Designing a minibinder against an Actinomycetes capsid protein

Target, a capsid protein from Actinomycetes: MSRPTQIERMISKGQMVPLLFTQDQVAASQTDVQLEIMNMVFSAGTSDATFDYPANDAYVMPFEGEIIAISAHLTAAATAGQLDIGPTIGGTEKTDLALAITTETAKSATVLRGTIPFAKDDKIGAEITTNSSWDGTSSDLAVTVWVILALEGI

Starting binder: SLSEKEMKEIQTVAISRVVLQQAVQQGASFDQFKKGFRKLLKMTGMPPDDEEFLEELFEDLEPEFNRKRAEFERRQ

The two are predicted to dock like this:
């Protein structure tokens, strides 16, 4: 059995799911701005994939579960200012799981199990705030909110 | 607890499920899926440095991709 197949079996028991969000060219002086959902787009006649940013900013959860982690990646480091990132449920930030980025290009955080539960039909998103000193405006941001769904026992 | 390497492996496999579903739904080839998946890993900052792991993952996913593709095409 390959290592990727062993990993898949571990994930299936817990149903770990990445929720993907993005903002290109992250502007300064943003306050509690919801990130857009990030999707891959594949086109006939080309080998390249692109990203699509639909006009919706939350995943509707088909099962109850919990948020367990958040991670962020920037295509270039800033040299000044601060970018704050946090997950949202129903538009309300869950401050237990927050990132503060200054010059990093990558950062993550986790919480103990049971800290950030959600119910079926809850909307999960990600929000950011940048101060006026933020100079990472040529950088593209990807944020991943990691959840576990309570599928075991169905 | 999981090692840092194991966490990266878990994250990589989890992201592959998202990209695979999107590629099948959009009628992409398996080669387009592989290129798109590598692009998403780079964007999210999660590529495993171990190329052998990625190649094993692609070998494991290809039969499932082909099965789901065939199901998609039958519904057209």
């Amino acid at each position: 059995m390959s290592r990727p197949t062993q990993i898949e079996r571990m994930i299936s028991k817990g149903q770990m799911v990445p929720l993907l969000f993005t903002q290109d060219q992250v502007a300064a002086s943003q306050t509690d701005v919801q990130l857009e959902i990030m999707n891959m787009v594949f086109s006939a006649g080309t080998s390249d994939a692109t990203f699509d940013y639909p006009a919706n900013d939350a995943y509707v959860m088909p099962f109850e579960g919990e948020i367990i982690a958040i991670s962020a990646h920037l295509t270039a480091a800033a040299t000044a200012g601060q970018l704050d990132i946090g997950p949202t449920i129903g538009g309300t930030e869950k401050t237990d799981l927050a990132l503060a980025i200054t010059t990093e290009t990558a950062k993550s955080a986790t919480v103990l199990r049971g800290t950030i539960p959600f119910a079926k039909d809850d909307k999960i998103g990600a929000e950011i705030t940048t101060n006026s000193s933020w100079d990472g405006t040529s950088s593209d941001l990807a944020v991943t909110v990691w959840v576990i769904l309570a599928l075991e026992g169905i | 607890s999981l090692s840092e390497k194991e966490m990266k492996e878990i994250q990589t496999v989890a992201i592959s499920r998202v990209v695979l579903q999107q590629a099948v739904q959009q009628g992409a080839s398996f080669d387009q899926f592989k290129k798109g998946f590598r692009k998403l890993l780079k964007m999210t900052g999660m590529p495993p440095d171990d190329e052998e792991f990625l190649e094993e993952l692609f070998e494991d996913l290809e039969p499932e991709f082909n099965r789901k593709r065939a199901e998609f095409e039958r519904r057209q």

All structures and changes in binding described here are computed predictions, not measurements.

1. Suppose the starting binder receives V18Q/M43F. Would that be an upgrade for binding? Prediction: No, more of a wash. In the binder's first helix, Gln18 only grazes the target's Pro18, against which valine packed. In the second helix, Phe43 keeps methionine's contacts, including target Met38 and Phe51, and adds Thr75 and Leu141. A gain may be offsetting a loss. The start remains the parent sequence, the best design so far.

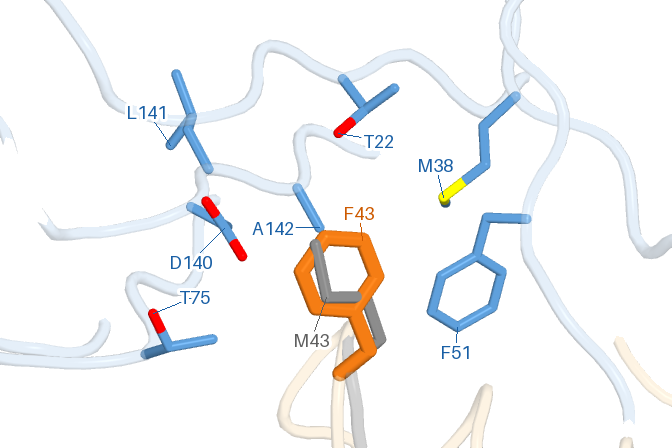
M43F beside target Met38, Phe51, Thr75 and Leu141, with the old side chain gray, the new one orange and target residues blue. Dashes in these pictures mark polar contacts in a single prediction; the discussion ignores those that don't recur across predictions.

2. How should the A14R/K35E variant rank against the parent sequence in binding the target? Prediction: Below it. Arg14, in the first helix, keeps alanine's contact with target Pro18 and adds Ile11. In the second helix, Lys35 lay against target Ser47, whereas Glu35 puts a negative charge near target Asp48. Repulsion is a plausible cost, though the arginine may share the blame.

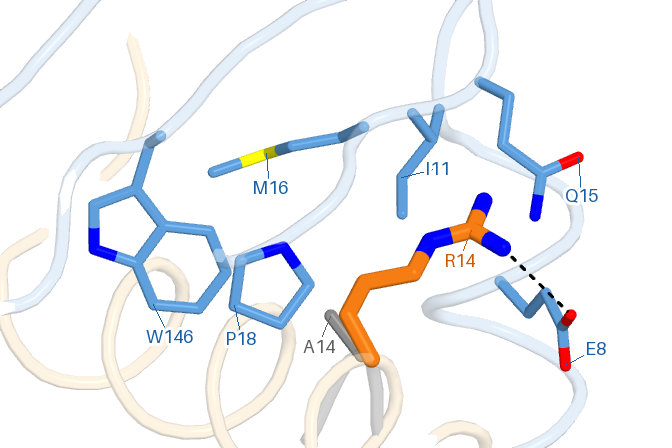
A14R with target Ile11, Met16 and Pro18.

3. What binding outcome is expected for Q26A/D60N? Prediction: Likely impaired relative to the parent sequence. The binder's Gln26, in the first helix, hydrogen-bonds to the target backbone at Met40 and Phe42. Alanine still touches Phe42, but its methyl group cannot form those bonds. Asn60, in the third helix, keeps aspartate's hydrogen bonds to target Ser2 and Thr5, so position 26 is the likelier cause.

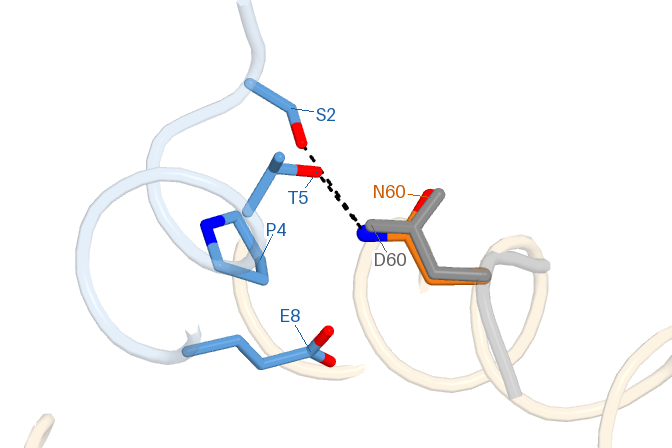
D60N with target Ser2, Pro4 and Thr5.

4. Suppose L40V/M43K goes in. Would that be an upgrade for binding? Prediction: Yes, an upgrade. Both mutations lie in the binder's second helix. Val40 retains only target Phe51 from leucine's broader hydrophobic patch. Lys43 packs against target Met38 and Phe51 as methionine did, while its charged tip forms a salt bridge with Asp24. Binder Lys39 also pairs with target Asp48. The charge pairs probably outweigh the lost packing, though neither mutation is tested alone. This variant becomes the parent sequence.

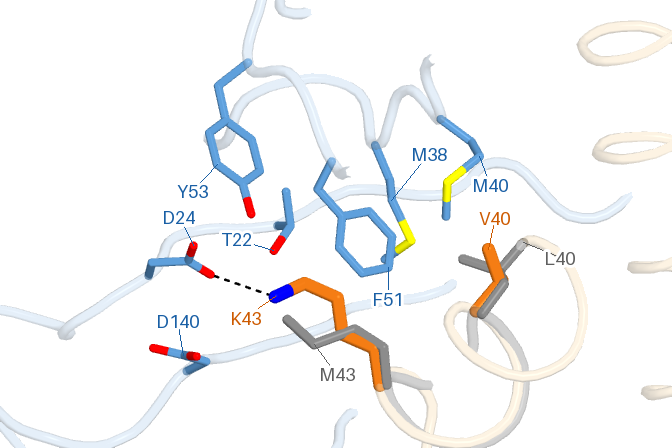
L40V/M43K with target Asp24, Met38, Met40 and Phe51.

5. Where should I10V/D60E rank against the new parent sequence? Prediction: Level with it. Val10, in the binder's first helix, packs against target Ile7 and Ile11 as isoleucine did, and also touches Met16. The longer Glu60 keeps the hydrogen bonds to target Ser2 and Thr5 and adds one to the Thr5 backbone. Both mutations preserve the local chemistry, and the parent sequence stays.

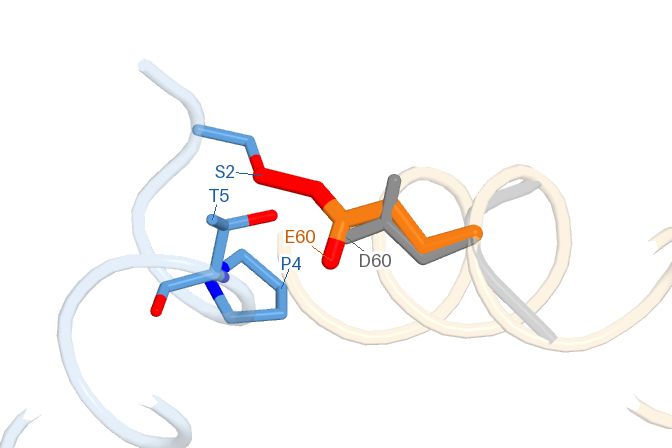
D60E with target Ser2, Pro4 and Thr5.

6. What is the expected binding outcome of I15N/V18Q/K43F? Prediction: Likely severely impaired. The variant has no reliable modelled placement on the target, so only the old contacts are informative. The binder's Ile15 packed against target Pro18 and Trp146, Val18 against Pro18, and Lys43 paired with Asp24. Since V18Q and Phe43 were tolerated together earlier, suspicion falls on the polar Asn15 and on losing the salt bridge now that position 40 is smaller.

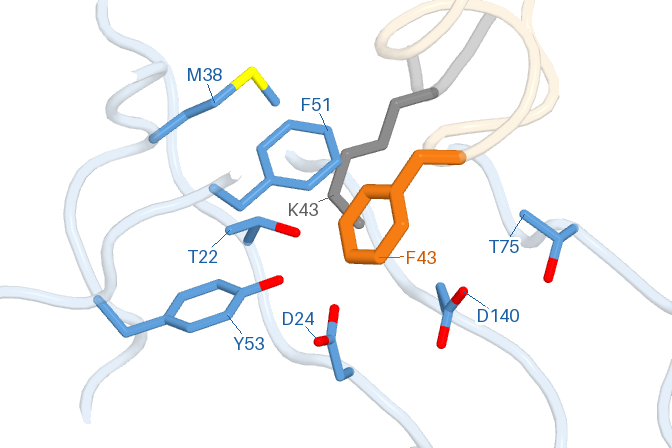
K43F with target Asp24, Met38 and Phe51.

7. Would swapping in E9N/A23V/K43E be an upgrade for binding? Prediction: No, a steep downgrade. In the binder's first helix, Asn9 gives up glutamate's salt bridge with target Arg3, while Val23 touches target Phe42 as alanine did. Glu43 replaces the pairing with target Asp24 by a negative charge close to both Asp24 and Asp140. That reversal is probably the main cost.

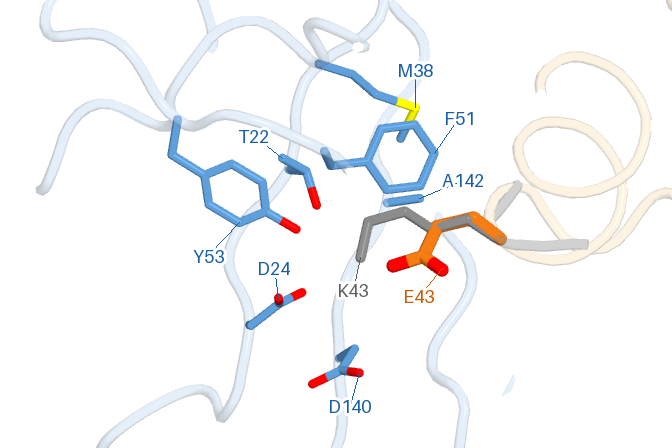
K43E with target Asp24, Phe51 and Asp140.

8. How should E9D/Q26N rank against the parent sequence in binding? Prediction: Level with it. Each side chain is shortened by a carbon. The binder's Asp9 loses hold of target Arg3 and Ile7, and binder Glu6 also loses its salt bridge to Arg3, so these charge pairs appear dispensable. Asn26 drops the hydrogen bond to the target's Phe42 backbone but keeps the one to Met40, which alanine could not offer.

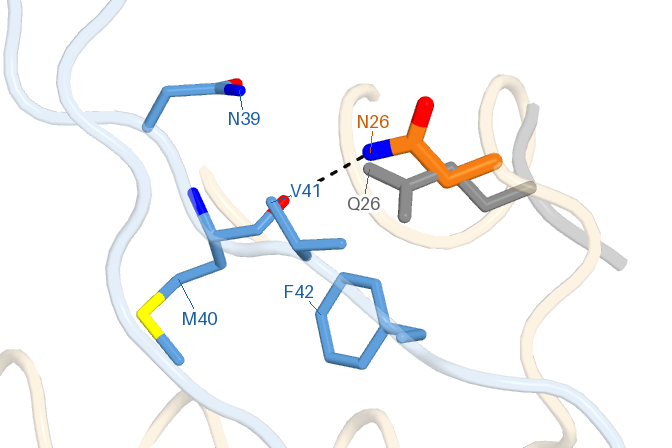
Q26N with target Met40, Val41 and Phe42.

9. What should be expected of F53M/E56G in binding? Prediction: Likely comparable to the parent sequence. In the binder's third helix, Phe53 rested on target Arg3, Pro4 and Ile7, and Glu56 on Ser2 and Pro4. Neither methionine nor glycine maintains a contact. These positions, which face the start of the target chain, seem to contribute little.

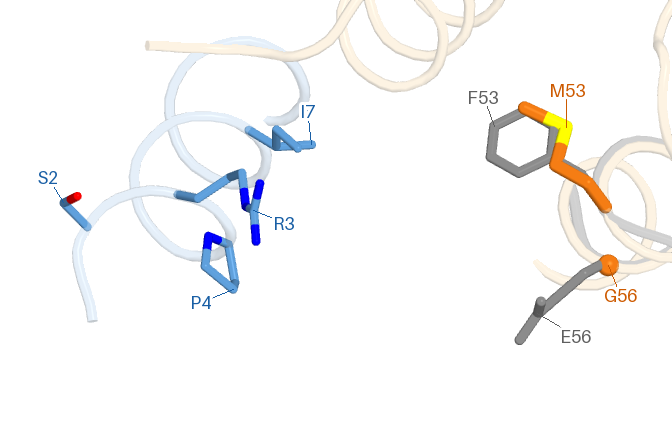
F53M/E56G with target Ser2, Arg3, Pro4 and Ile7.

10. Suppose the binder takes V18M/Q26R. Would that be an upgrade for binding? Prediction: No, more of a wash. Met18 packs against target Pro18 just as valine did. Arg26 keeps the hydrogen bond to the target's Met40 backbone and the packing on Phe42, and trades the Phe42 backbone bond for one to Asn39. Position 26 seems to accept several side chains that can donate a hydrogen bond.

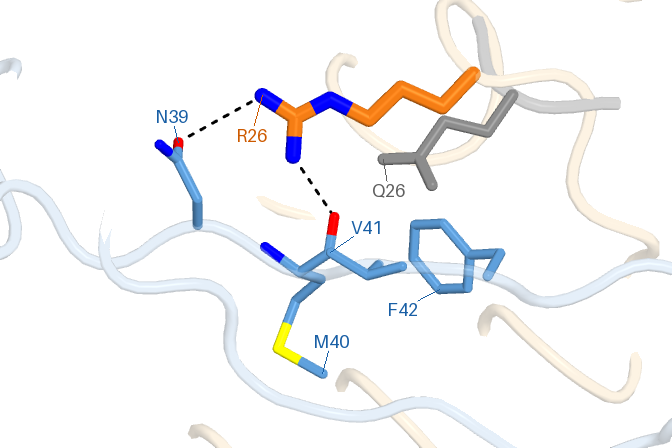
Q26R with target Asn39, Met40 and Phe42.

11. Where should F33Q/E56N rank against the parent sequence? Prediction: Far below it. No dependable bound structure emerges, and the old contacts do not explain why. The binder's Phe33, in the second helix, only brushed target Phe42, and Glu56, beside target Ser2 and Pro4, was already replaced by glycine without evident harm. Phe33 may instead support the binder's own fold, a role that polar glutamine would fill poorly.

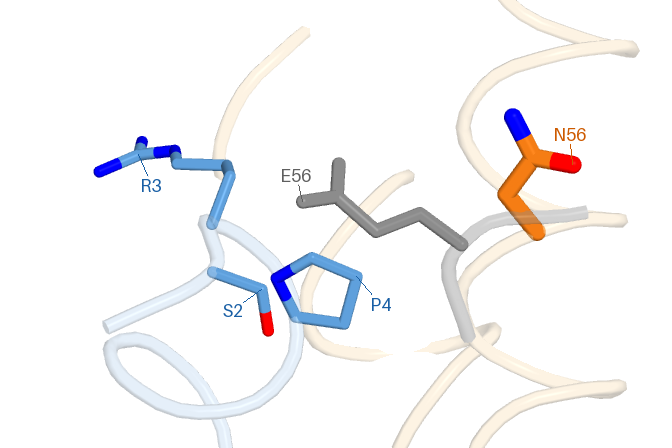
E56N, overlaid on the parent's bound position, with target Ser2, Arg3 and Pro4.

12. What binding outcome is expected for E9K/F53L? Prediction: Likely comparable to the parent sequence. The binder's Lys9 loses glutamate's salt bridge with target Arg3, and Leu53 loses phenylalanine's packing against target Arg3, Pro4 and Ile7. Neither finds a lasting partner. Even a charge reversal is tolerated at position 9, which suggests that the earlier E9N/A23V/K43E setback arose mostly elsewhere.

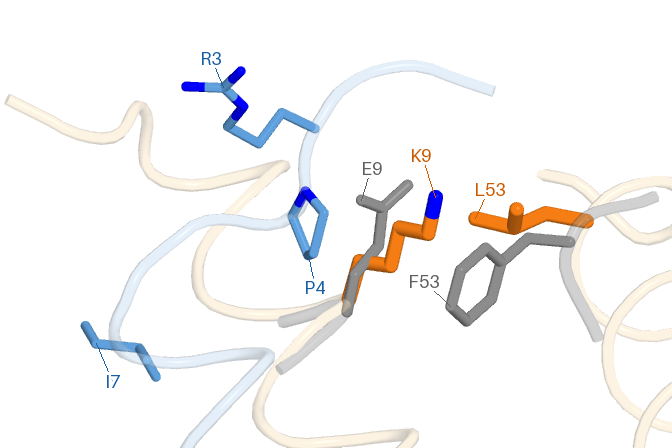
E9K/F53L with target Arg3, Pro4 and Ile7.

13. Would Q11Y/K35E be an upgrade for binding? Prediction: No, a downgrade. Tyr11, in the binder's first helix, keeps glutamine's contact with target Trp146 and adds packing and a hydrogen bond at Thr144, which looks favorable. However, where Lys35 only skimmed target Ser47, Glu35 again sits near Asp48. Both variants carrying K35E fall behind, which strengthens the case for repulsion.

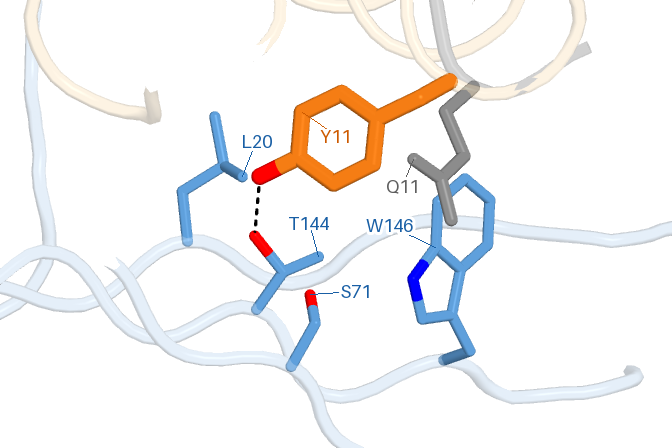
Q11Y with target Thr144 and Trp146.

14. How should V40L/K43I rank against the parent sequence in binding? Prediction: Below it. The binder's Leu40 regains contact with target Leu20 and Met40. Ile43 still packs against target Met38 and Phe51 but cannot pair with Asp24, and the bridge from binder Lys39 to target Asp48 also disappears. Extra hydrophobic packing apparently does not repay the lost charge pairs.

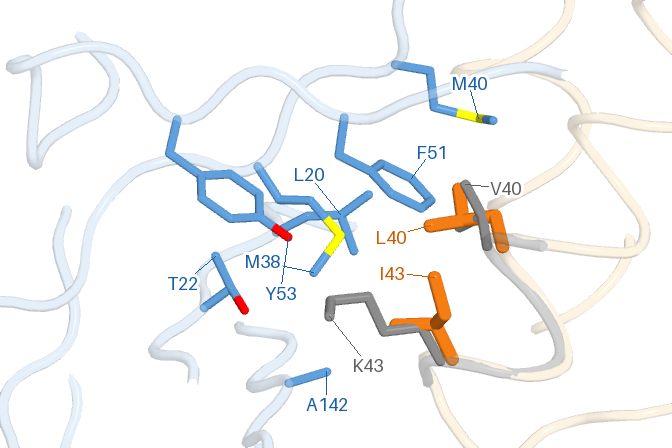
V40L/K43I with target Leu20, Met38, Met40 and Phe51.

15. What is the expected binding outcome of A14L/R17M? Prediction: Likely comparable to the parent sequence. In the binder's first helix, Leu14 extends alanine's contacts with target Pro18 and Trp146 to Ile11 and Met16. Met17 forfeits arginine's salt bridge with target Glu8 and hardly reaches that residue. The changes may cancel, or both may be minor.

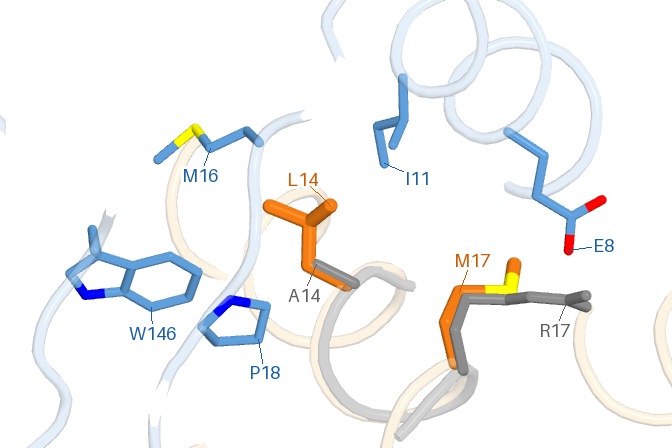
A14L/R17M with target Glu8, Ile11, Met16, Pro18 and Trp146.

16. Suppose E6I/Q32L is introduced. Would that be an upgrade for binding? Prediction: No, more of a wash. Ile6, in the binder's first helix, loses the salt bridge with target Arg3. In the second helix, Gln32 hydrogen-bonded to the backbone of target Ser43 and Thr46, whereas Leu32 packs against Phe42, Ser47 and Asp48. This target loop seems to accept either kind of contact.

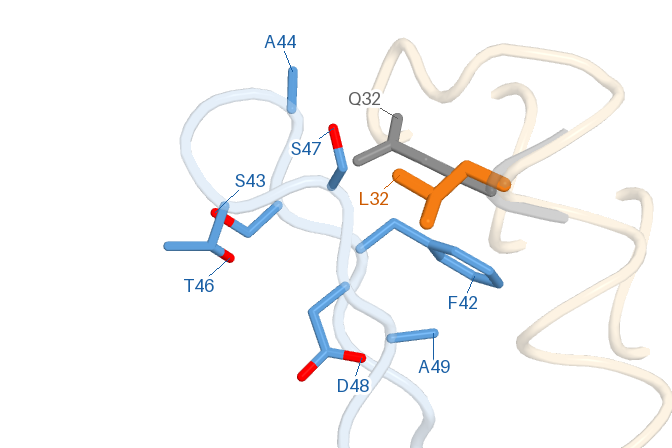
Q32L with target Phe42, Ser43, Thr46, Ser47 and Asp48.

17. Where should K35N/M46H/D60E rank against the parent sequence? Prediction: Above it. The binder's Asn35 turns a glancing contact into a hydrogen bond with the target's Ser47 backbone, without placing a negative charge near Asp48. In the loop after the second helix, Met46 scarcely touched the target, while His46 hydrogen-bonds to target Ser71 and Thr144 and packs against Trp146. Glu60 again adds a bond to the target's Thr5 backbone. D60E brought no gain alongside I10V, so the other two mutations are the likelier contributors. All three enter the parent sequence.

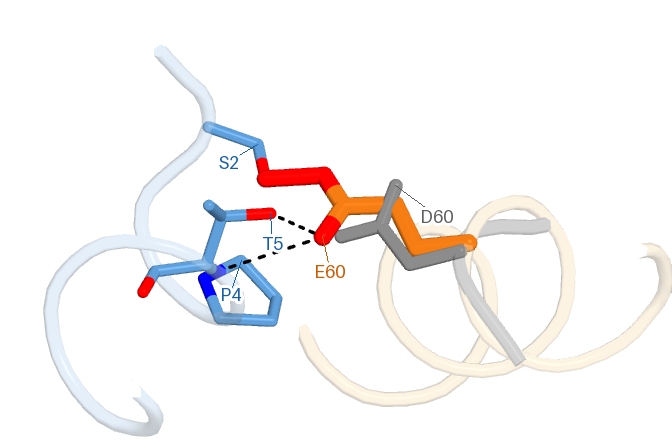
D60E with target Ser2, Pro4 and Thr5.

18. What should be expected of Q11L/N35G/K43H in binding? Prediction: Likely severely impaired relative to the parent sequence. The binder's Leu11 keeps the contact with target Trp146, but Gly35 has no side chain to bond with Ser47. His43, shorter than lysine and mostly uncharged, hydrogen-bonds to target Thr22 instead of pairing with Asp24. Binder His46 also loses its bonds to target Ser71 and Thr144. These polar losses probably add up.

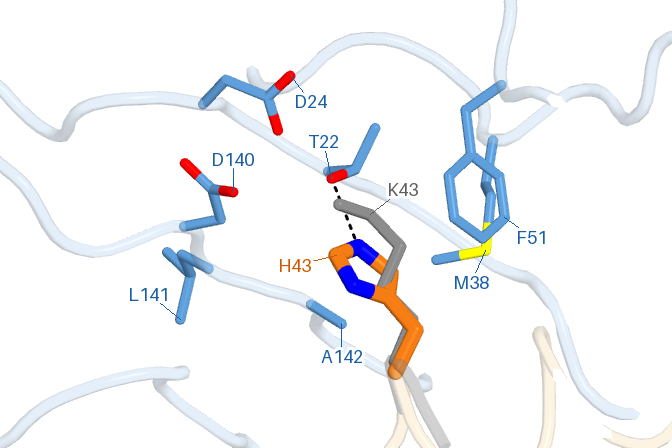
K43H with target Thr22, Asp24, Met38 and Phe51.

19. Would swapping in I10V/V13F be an upgrade for binding? Prediction: Yes, an upgrade. In the binder's first helix, Val10 keeps isoleucine's contacts with target Ile7 and Ile11. Phe13 meets the same target residues as valine did, Ile7, Glu8 and Ile11, but its ring may cover that helix more fully. Elsewhere, binder Arg17 loses its salt bridge to target Glu8, and binder Glu64 no longer crowds that like charge. I10V brought no gain alongside D60E, which points to Phe13 without isolating it. Both mutations are kept.

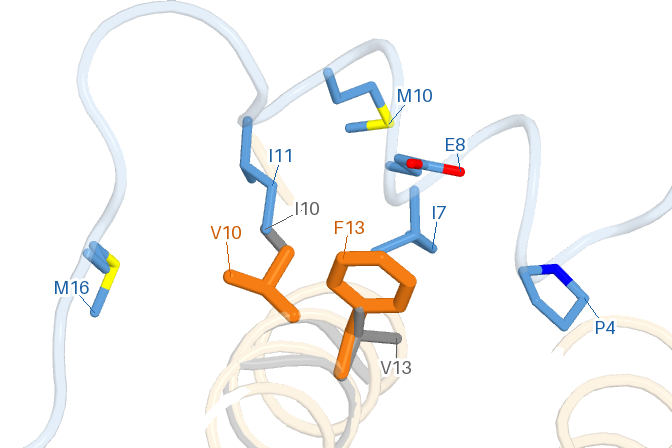
I10V/V13F with target Ile7, Glu8 and Ile11.

This last variant is the best overall. It carries I10V/V13F/K35N/L40V/M43K/M46H/D60E and is predicted to bind far better than the starting design, with a confidently modelled interface.

Final binder: SLSEKEMKEVQTFAISRVVLQQAVQQGASFDQFKNGFRKVLKKTGHPPDDEEFLEELFEELEPEFNRKRAEFERRQ

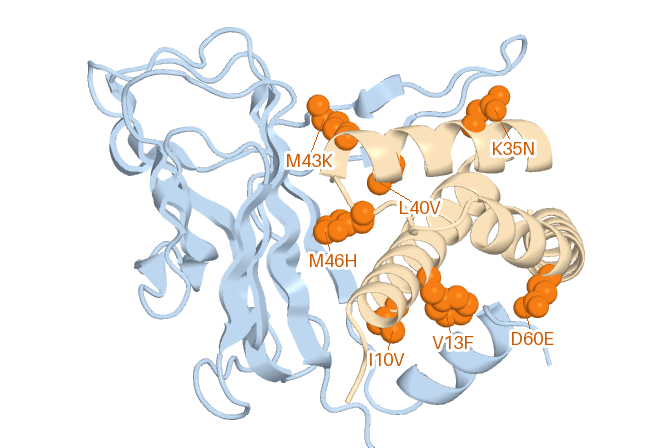
The final complex, with the target pale blue, the binder pale orange and side chains that differ from the start as orange spheres.

Against this target, the predictions favor hydrophobic packing along the binder's first helix, with well-placed polar groups further along the chain. Binder Val10 and Phe13 cover target Ile7 and Ile11, and nonpolar residues at 14, 15 and 18 meet target Pro18. Position 26 appears to need a hydrogen-bond donor for the target's Met40 backbone. With valine at binder position 40, the favored residue at 43 is lysine, which lies along target Met38 and Phe51 and reaches Asp24. Binder Asn35 suits the target's Ser47 backbone, His46 suits its Ser71, Thr144 and Trp146, and aspartate or glutamate at 60 suits its Ser2 and Thr5.

The predictions argue against acidic residues at binder positions 35 and 43, which face target aspartates, and every variant that replaces Lys43 falls behind. Polar replacements for binder Ile15 or Phe33 also look risky, while positions 6, 9 and 53 appear forgiving. Since the mutations always come in groups, each of these preferences is an inference.